The target was a NIPSNAP family containing protein from Streptomyces.

Target sequence: MITCVVEYTIDAAKIDAFERFAERWMTLVEEHGGTHHGYFLPAEGASDKALALFSFPSLAAYERYRELFGRHPDFVAADRIRDDSGCVLRYERTFMRPLLPRRD

Starting nanobody, numbered sequentially along the chain: EVQLQASGGGLVQPGGSLRLSCAASGITFSNTEFSWYRQAPGKQREVVATITSSGSTAYQDSVEGRFTISRDMAKNTVYLQMNSLKPEDTAVYFCNAFSESRRYPDYWGQGTQVTVSS

All structures and binding outcomes here were computed predictions, not measurements.

## Round 1: S101G and R102K

Both substitutions lay in the binder's CDR3, where Ser101 grazed the target's Tyr91 and Arg102 rested against its Phe69. Predicted affinity was essentially unchanged, and the starting design remained the incumbent. Gly101 brushed the target's Arg82 and Lys102 found no stable partner, suggesting that the Arg102 contact was dispensable.

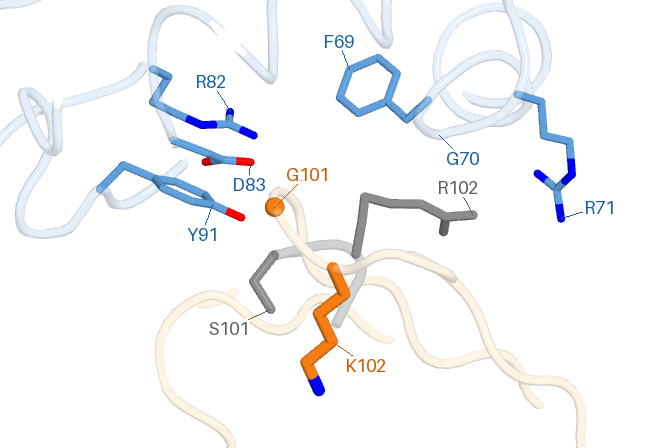
S101G and R102K near the target's Phe69, Arg82 and Tyr91, with old side chains gray, new ones orange and target residues blue. Here and below, any dashes link polar atoms that lie close in one sampled model; some don't hold up in repeat predictions, and the text doesn't count them.

## Round 2: D106N

Asp106 in CDR3 formed a salt bridge with the target's Arg71. The neutral asparagine variant outperformed the incumbent in silico and replaced it. Asn106 only skimmed the target's Arg66 and Glu67. Elsewhere, the binder's Ser35 and Thr50 gained hydrogen bonds to the target's Glu63, and Asn31 gained one to Tyr91, while Tyr37 lost its bond to Arg66. The benefit may have come from this resettling, or from removing a negative charge near Glu67.

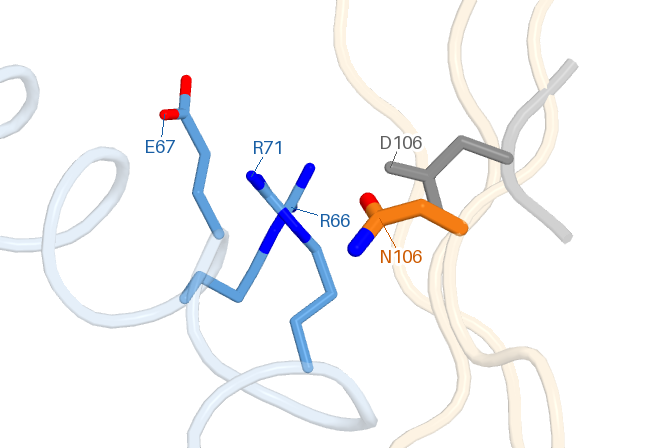
D106N beside the target's Arg66, Glu67 and Arg71.

## Round 3: A58S and F98W

Ala58 in CDR2 touched the target's Leu59 and Phe95, while Phe98 in CDR3 lay against its Arg66 and Phe69. The variant was far less likely to bind, by the model, and was dropped. No reliable complex emerged. A hydroxyl on a hydrophobic patch or an oversized ring could each have been responsible.

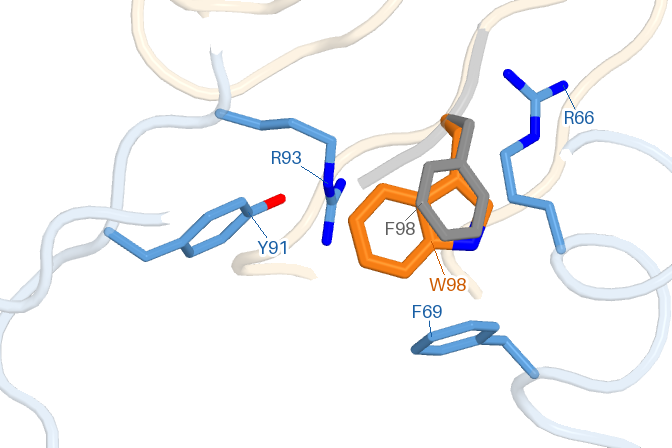
F98W, laid onto the earlier design's pose, with the target's Arg66, Phe69, Tyr91 and Arg93.

## Round 4: S54H and F98L

Ser54 in CDR2 touched the target's Glu92 and hydrogen-bonded to Thr94 and the Arg93 backbone; Phe98 met Arg66 and Phe69. Predicted affinity fell sharply, so the incumbent stayed. His54 retained only the Glu92 contact and Leu98 only Arg66. Losing either the bonds along the target's strand or the aromatic contact might explain the fall.

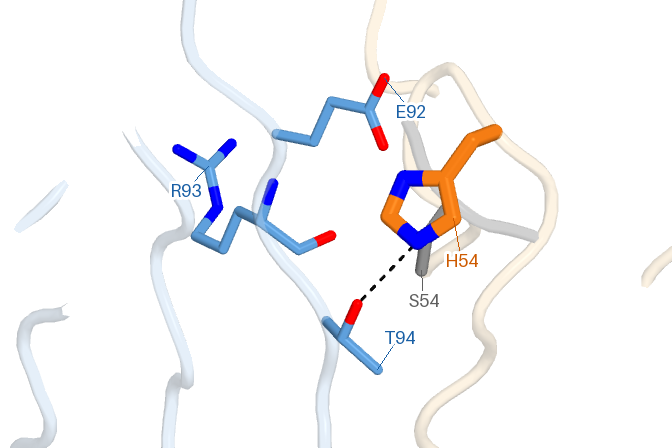
S54H alongside the target's Glu92, Arg93 and Thr94.

## Round 5: T52S and F98L

Thr52 in CDR2 bonded to the backbone of the target's Arg93 and nestled against Arg93 and Phe95. Its substitution was paired with leucine at Phe98, the neighbor of Arg66 and Phe69. The pair was far inferior by the score and was discarded. Ser52, one methyl smaller, kept the bond but lost the packing with Arg93. Leu98 kept both partners, although the binder's Glu100 lost contacts with Phe69 and Arg82. The two effects could not be separated.

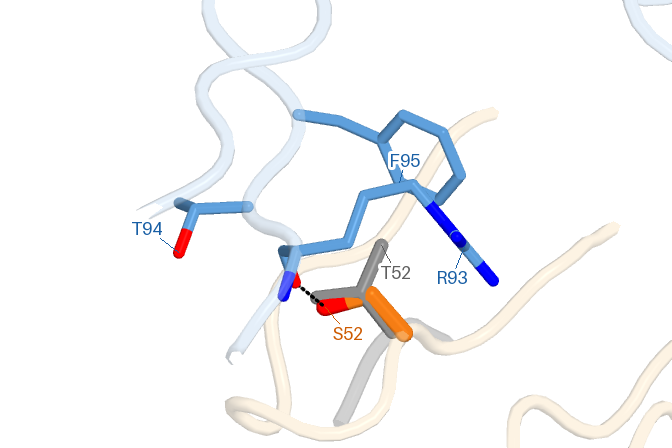
T52S with the target's Arg93, Thr94 and Phe95.

## Round 6: T28I

Thr28 in CDR1 had no lasting contact with the target. The variant performed about equally in silico and was not adopted. Ile28 found no partner either, so its added hydrophobic surface presumably had nothing to act on.

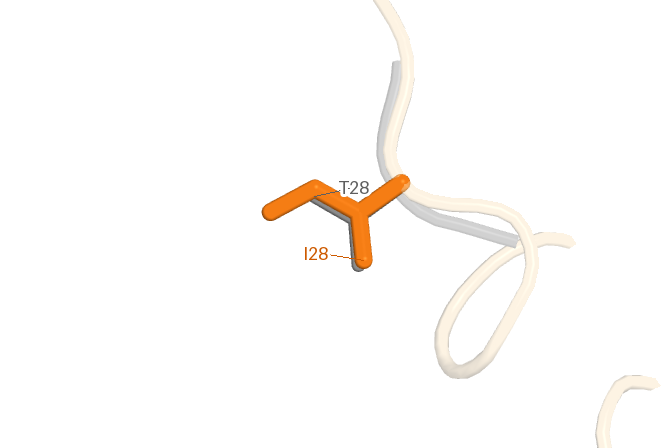
T28I, with no target residue close enough to be drawn.

## Round 7: T52F

The binder's Thr52, bonded to the target's Arg93 backbone and touching Arg93 and Phe95, became phenylalanine. This variant underperformed badly in silico and was rejected. The ring contacted the target's Tyr62 and Phe95 but could not supply the hydrogen bond. The binder's Ser53 also lost its bond to Arg93, and Thr50 left Phe95, suggesting that the bulk displaced CDR2.

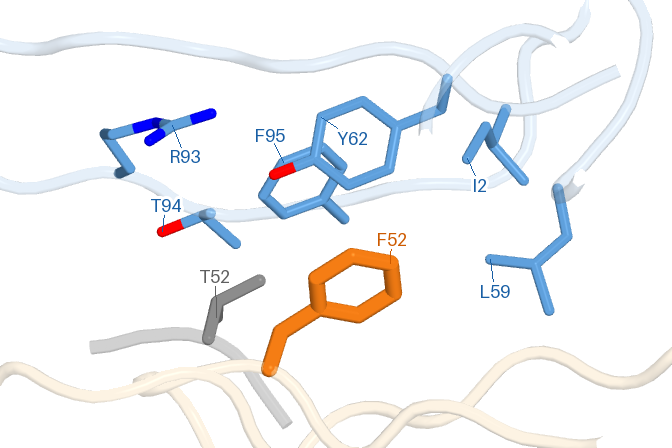
T52F among the target's Leu59, Tyr62, Arg93 and Phe95.

## Round 8: E100M

Glu100 in CDR3 formed a salt bridge with the target's Arg93, touched Phe69 and Tyr91, and made backbone hydrogen bonds with Arg82 and Tyr91. With methionine, predicted affinity decreased, and the incumbent held. Met100 preserved the other contacts but could only lean on Arg93, so the lost charge pairing was the likely cost.

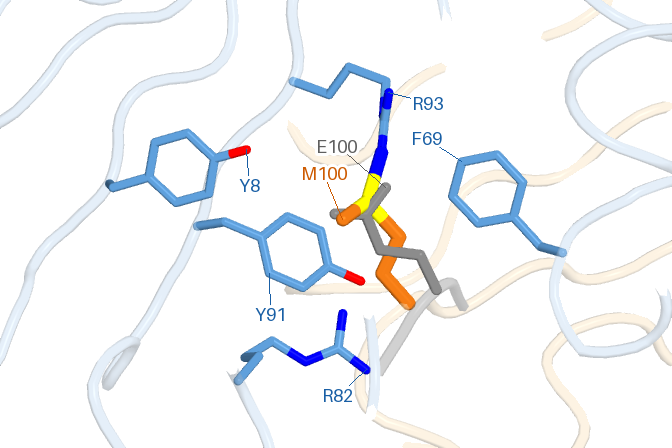
E100M amid the target's Phe69, Arg82, Tyr91 and Arg93.

## Round 9: S35L and P105Y

Ser35 in CDR1 hydrogen-bonded to the target's Glu63 and Arg66, and Pro105 in CDR3 sat against its Phe69 and Gly70. The model rated the variant much less likely to bind, and it was set aside. Leu35 touched Arg66 but had no hydroxyl to bond with, while Tyr105 made no persistent contact. Either loss could have mattered.

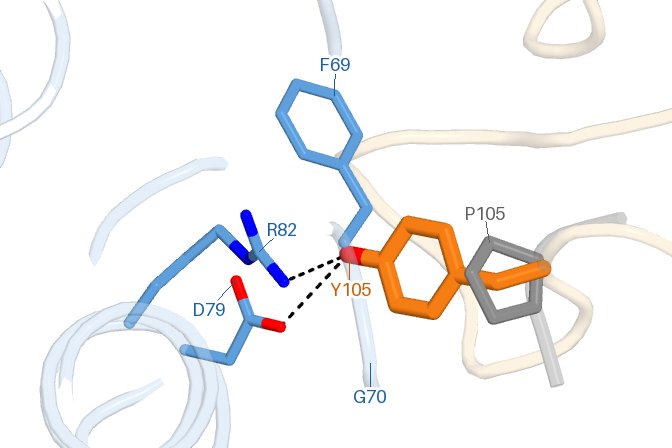
P105Y near the target's Phe69, Gly70, Asp79 and Arg82.

## Round 10: S53D and F98A

Ser53 in CDR2 bonded to the backbone of the target's Arg93, and Phe98 contacted Arg66 and Phe69. The variant was inferior by the score and was not kept. Asp53 preserved the bond, but Ala98 reached only Arg66, and the binder's Pro105 also lost Phe69. Uncovering that ring may have hurt, despite a new salt bridge from the binder's Glu100 to Arg82, though neither substitution was tested alone.

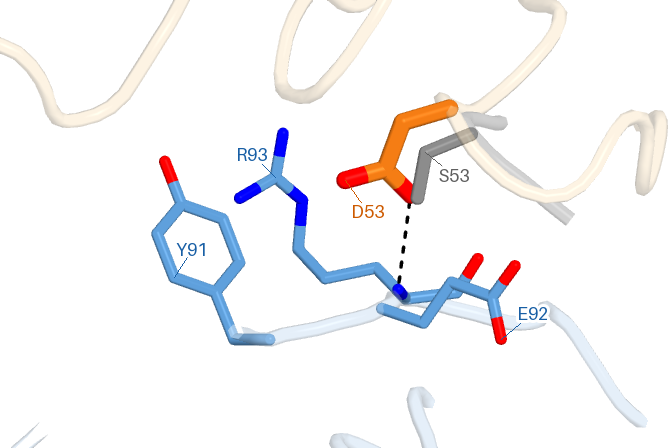
S53D next to the target's Tyr91, Glu92 and Arg93.

## Round 11: S56Y

Ser56 in CDR2 touched the target's Thr94 and Phe95 and bonded to the Phe95 backbone. Tyrosine caused a large drop in predicted affinity, leaving the incumbent in place. The model could not settle on a complex, plausibly because a large ring did not fit so close to the target's strand.

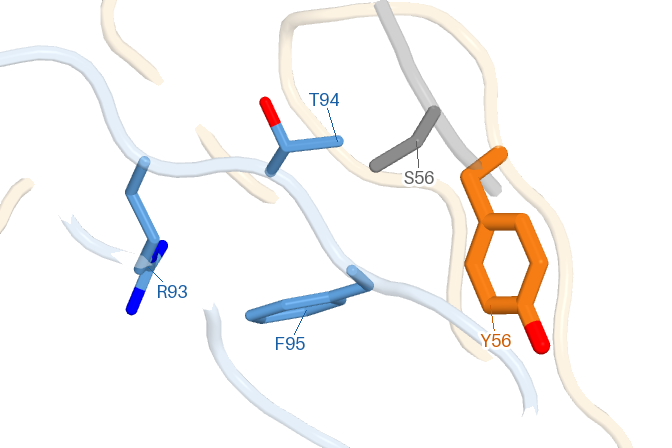
S56Y by the target's Arg93, Thr94 and Phe95.

## Round 12: S53Q and S56T

The binder's Ser53 and Ser56 bonded to the target's backbone at Arg93 and Phe95, respectively, with Ser56 also touching Thr94 and Phe95. The variant was superior by the score and became the incumbent. Thr56 reproduced serine's contacts. Gln53 kept the Arg93 bond, lay along Tyr91 and Glu92, and hydrogen-bonded to Tyr91, which the binder's Asn31 no longer did. Glutamine's longer reach was a plausible cause, though this round could not apportion the gain.

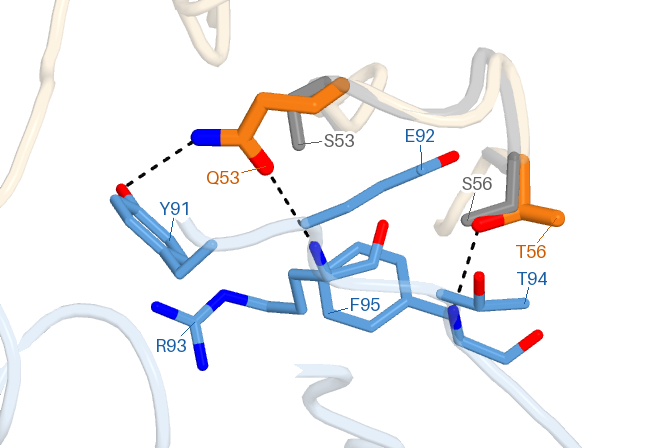
S53Q and S56T along the target's strand from Tyr91 to Phe95.

## Round 13: S101M

Ser101 in CDR3 made only glancing contact with the target's Tyr91. With methionine, predicted affinity increased, and the substitution was carried forward. Met101 settled against the target's Arg82, Val88 and Tyr91. Its long, flexible, nonpolar side chain probably covered a surface that serine, like glycine in round 1, was too short to use.

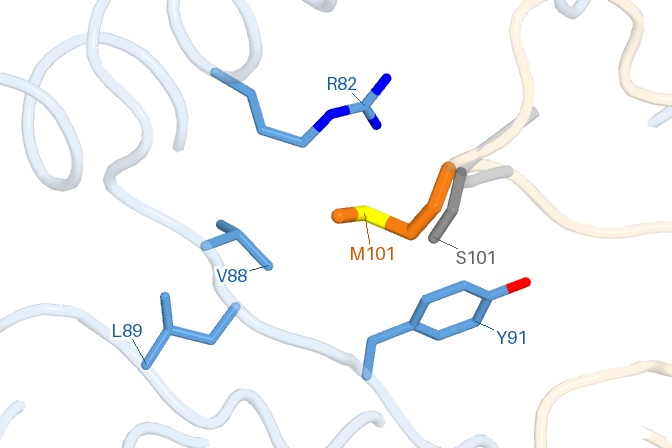
S101M with the target's Arg82, Val88, Leu89 and Tyr91.

## Round 14: F98L

The binder's Phe98, lying against the target's Arg66 and Phe69, was now changed alone. The variant underperformed by a wide margin in silico and was discarded. Leu98 still touched both partners, so those contacts did not explain the drop. A flat aromatic ring may suit an arginine and a phenylalanine better than a branched chain does. This substitution could have accounted for rounds 4 and 5, although the milder loss with alanine in round 10 argued against a simple size rule.

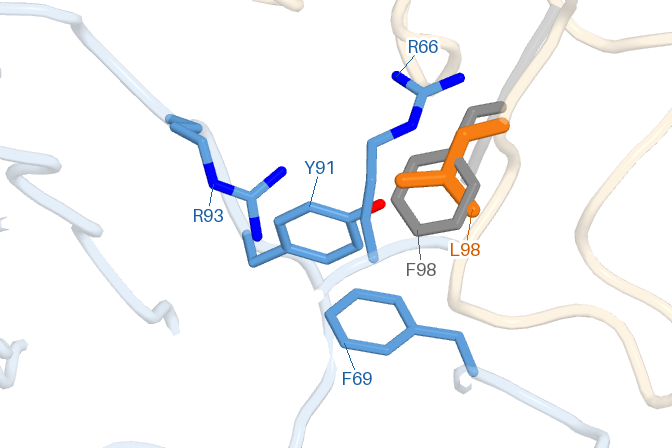
F98L among the target's Arg66, Phe69, Tyr91 and Arg93.

## Round 15: S35Y and F98L

The binder's Ser35 hydrogen-bonded to the target's Arg66, which Phe98 also touched, along with Phe69. Predicted affinity decreased steeply, and the incumbent stood. Tyr35 traded the bond for packing with Tyr62 and Arg66, and Leu98 lost Phe69. Since F98L was so costly alone, the result showed only that tyrosine did not rescue it.

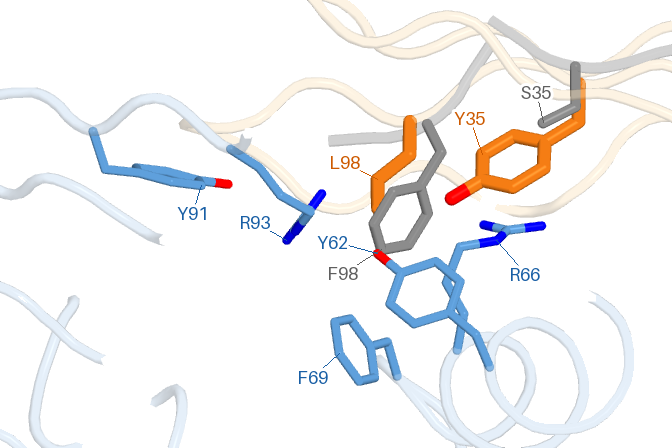
S35Y and F98L around the target's Tyr62, Arg66 and Phe69.

## Round 16: Q53S

The binder's Gln53, which engaged the target's Tyr91, Glu92 and Arg93 backbone, was returned to serine with Thr56 retained. The reversion was less likely to bind, by the model, so glutamine stayed. Ser53 kept only the Arg93 bond, and renewed contacts between the binder's Asn31 and Tyr91 apparently did not compensate. This isolated a contribution from Gln53, while that of Thr56 remained unknown.

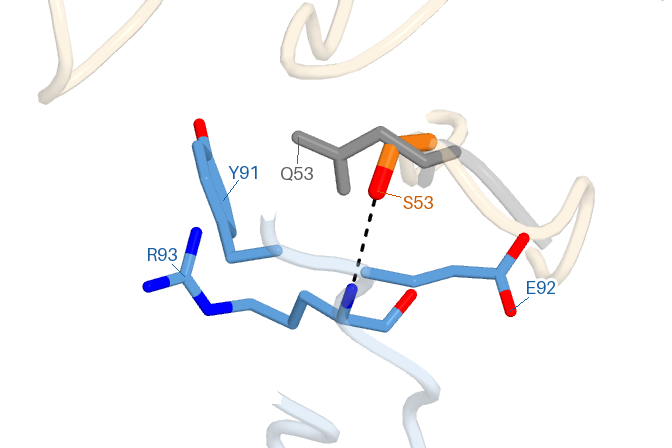
Q53S beside the target's Tyr91, Glu92 and Arg93.

## Round 17: P105S

Pro105 in CDR3 rested on the target's Phe69 and Gly70. The serine variant underperformed in silico and was dropped. Ser105 held no stable contact, and although the binder's Tyr104 reached Gly70, Met101 lost Arg82. Proline restricts the backbone, so it may have shaped the loop as well as touching the target.

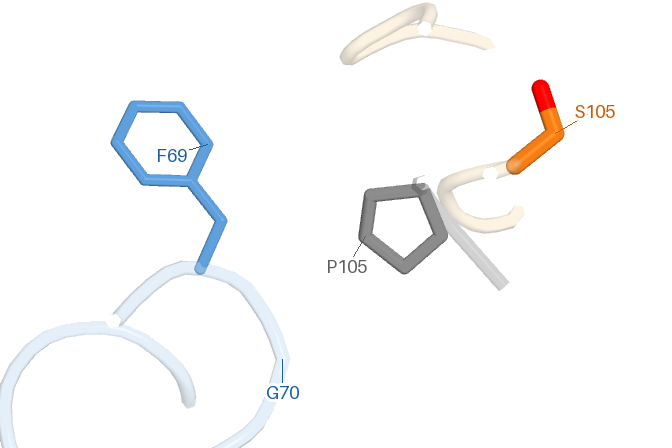
P105S near the target's Phe69 and Gly70.

## Round 18: E33Y

Glu33 in CDR1 formed salt bridges with the target's Arg66 and Arg93 and a hydrogen bond with Tyr62. By the score, tyrosine was greatly inferior, and the incumbent remained. Tyr33 touched all three residues plus Phe95 and bonded to Glu63, but the salt bridges vanished, and the binder's Gln53 lost Tyr91. Broader contact seemingly could not replace a negative charge between two arginines.

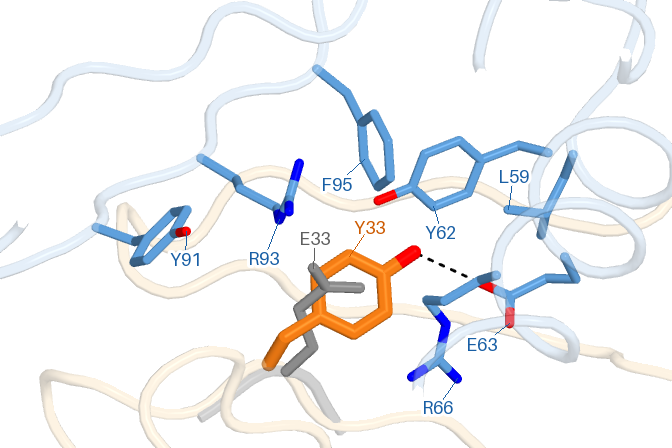
E33Y surrounded by the target's Tyr62, Glu63, Arg66, Arg93 and Phe95.

## Round 19: P105V

The binder's Pro105, against the target's Phe69 and Gly70, became the similarly sized, nonpolar valine. Predicted affinity declined, and proline was retained. Like serine and tyrosine, valine made no lasting contact, and the binder's Met101 shifted from Arg82 to Arg90. Proline's ring shape therefore seemed more important than hydrophobicity alone.

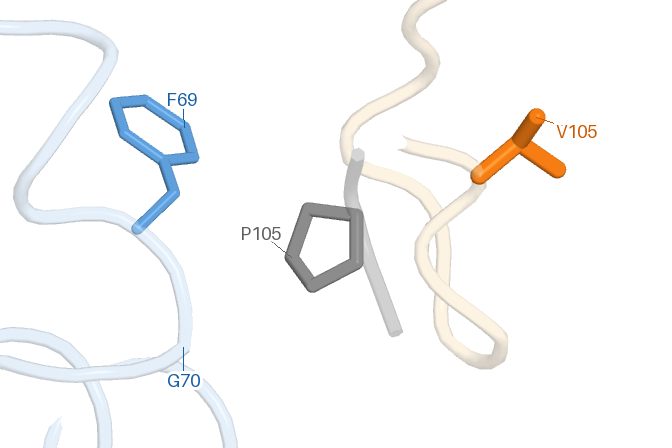
P105V with the target's Phe69 and Gly70.

## What the predictions favored

The best design was the incumbent from round 13, carrying S53Q, S56T, S101M and D106N. It far outperformed the starting nanobody in silico, and its interface was modelled with confidence.

Final sequence: EVQLQASGGGLVQPGGSLRLSCAASGITFSNTEFSWYRQAPGKQREVVATITQSGTTAYQDSVEGRFTISRDMAKNTVYLQMNSLKPEDTAVYFCNAFSEMRRYPNYWGQGTQVTVSS

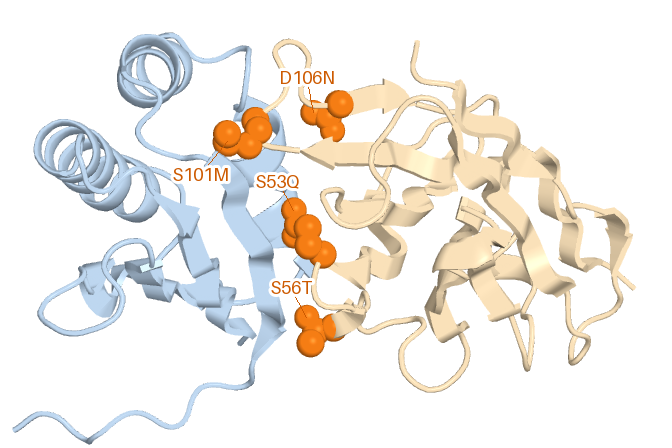
The final complex, with the target pale blue, the binder pale orange and side chains that differ from the start as orange spheres.

The predictions favored acidic binder residues facing the target's arginines: Glu33 with Arg66 and Arg93, and Glu100 with Arg93. At binder position 106, however, neutral asparagine was preferred. Ser35, Tyr37 and Asn96 supplied further hydrogen bonds to Arg66, while Val47, Thr50 and Ala58 covered the target's Leu59.

Along the target's strand from Tyr91 to Phe95, the model favored small hydroxyl side chains at binder positions 52, 54 and 56, with a longer glutamine at 53 reaching Tyr91. In CDR3, it favored phenylalanine at 98 against Arg66 and Phe69, proline at 105 against Phe69 and Gly70, and methionine at 101 across Arg82, Val88 and Tyr91. The changes to avoid, by these predictions, were bulky rings at 52 or 56, loss of the charge at 33 or 100, and replacement of Phe98 or Pro105.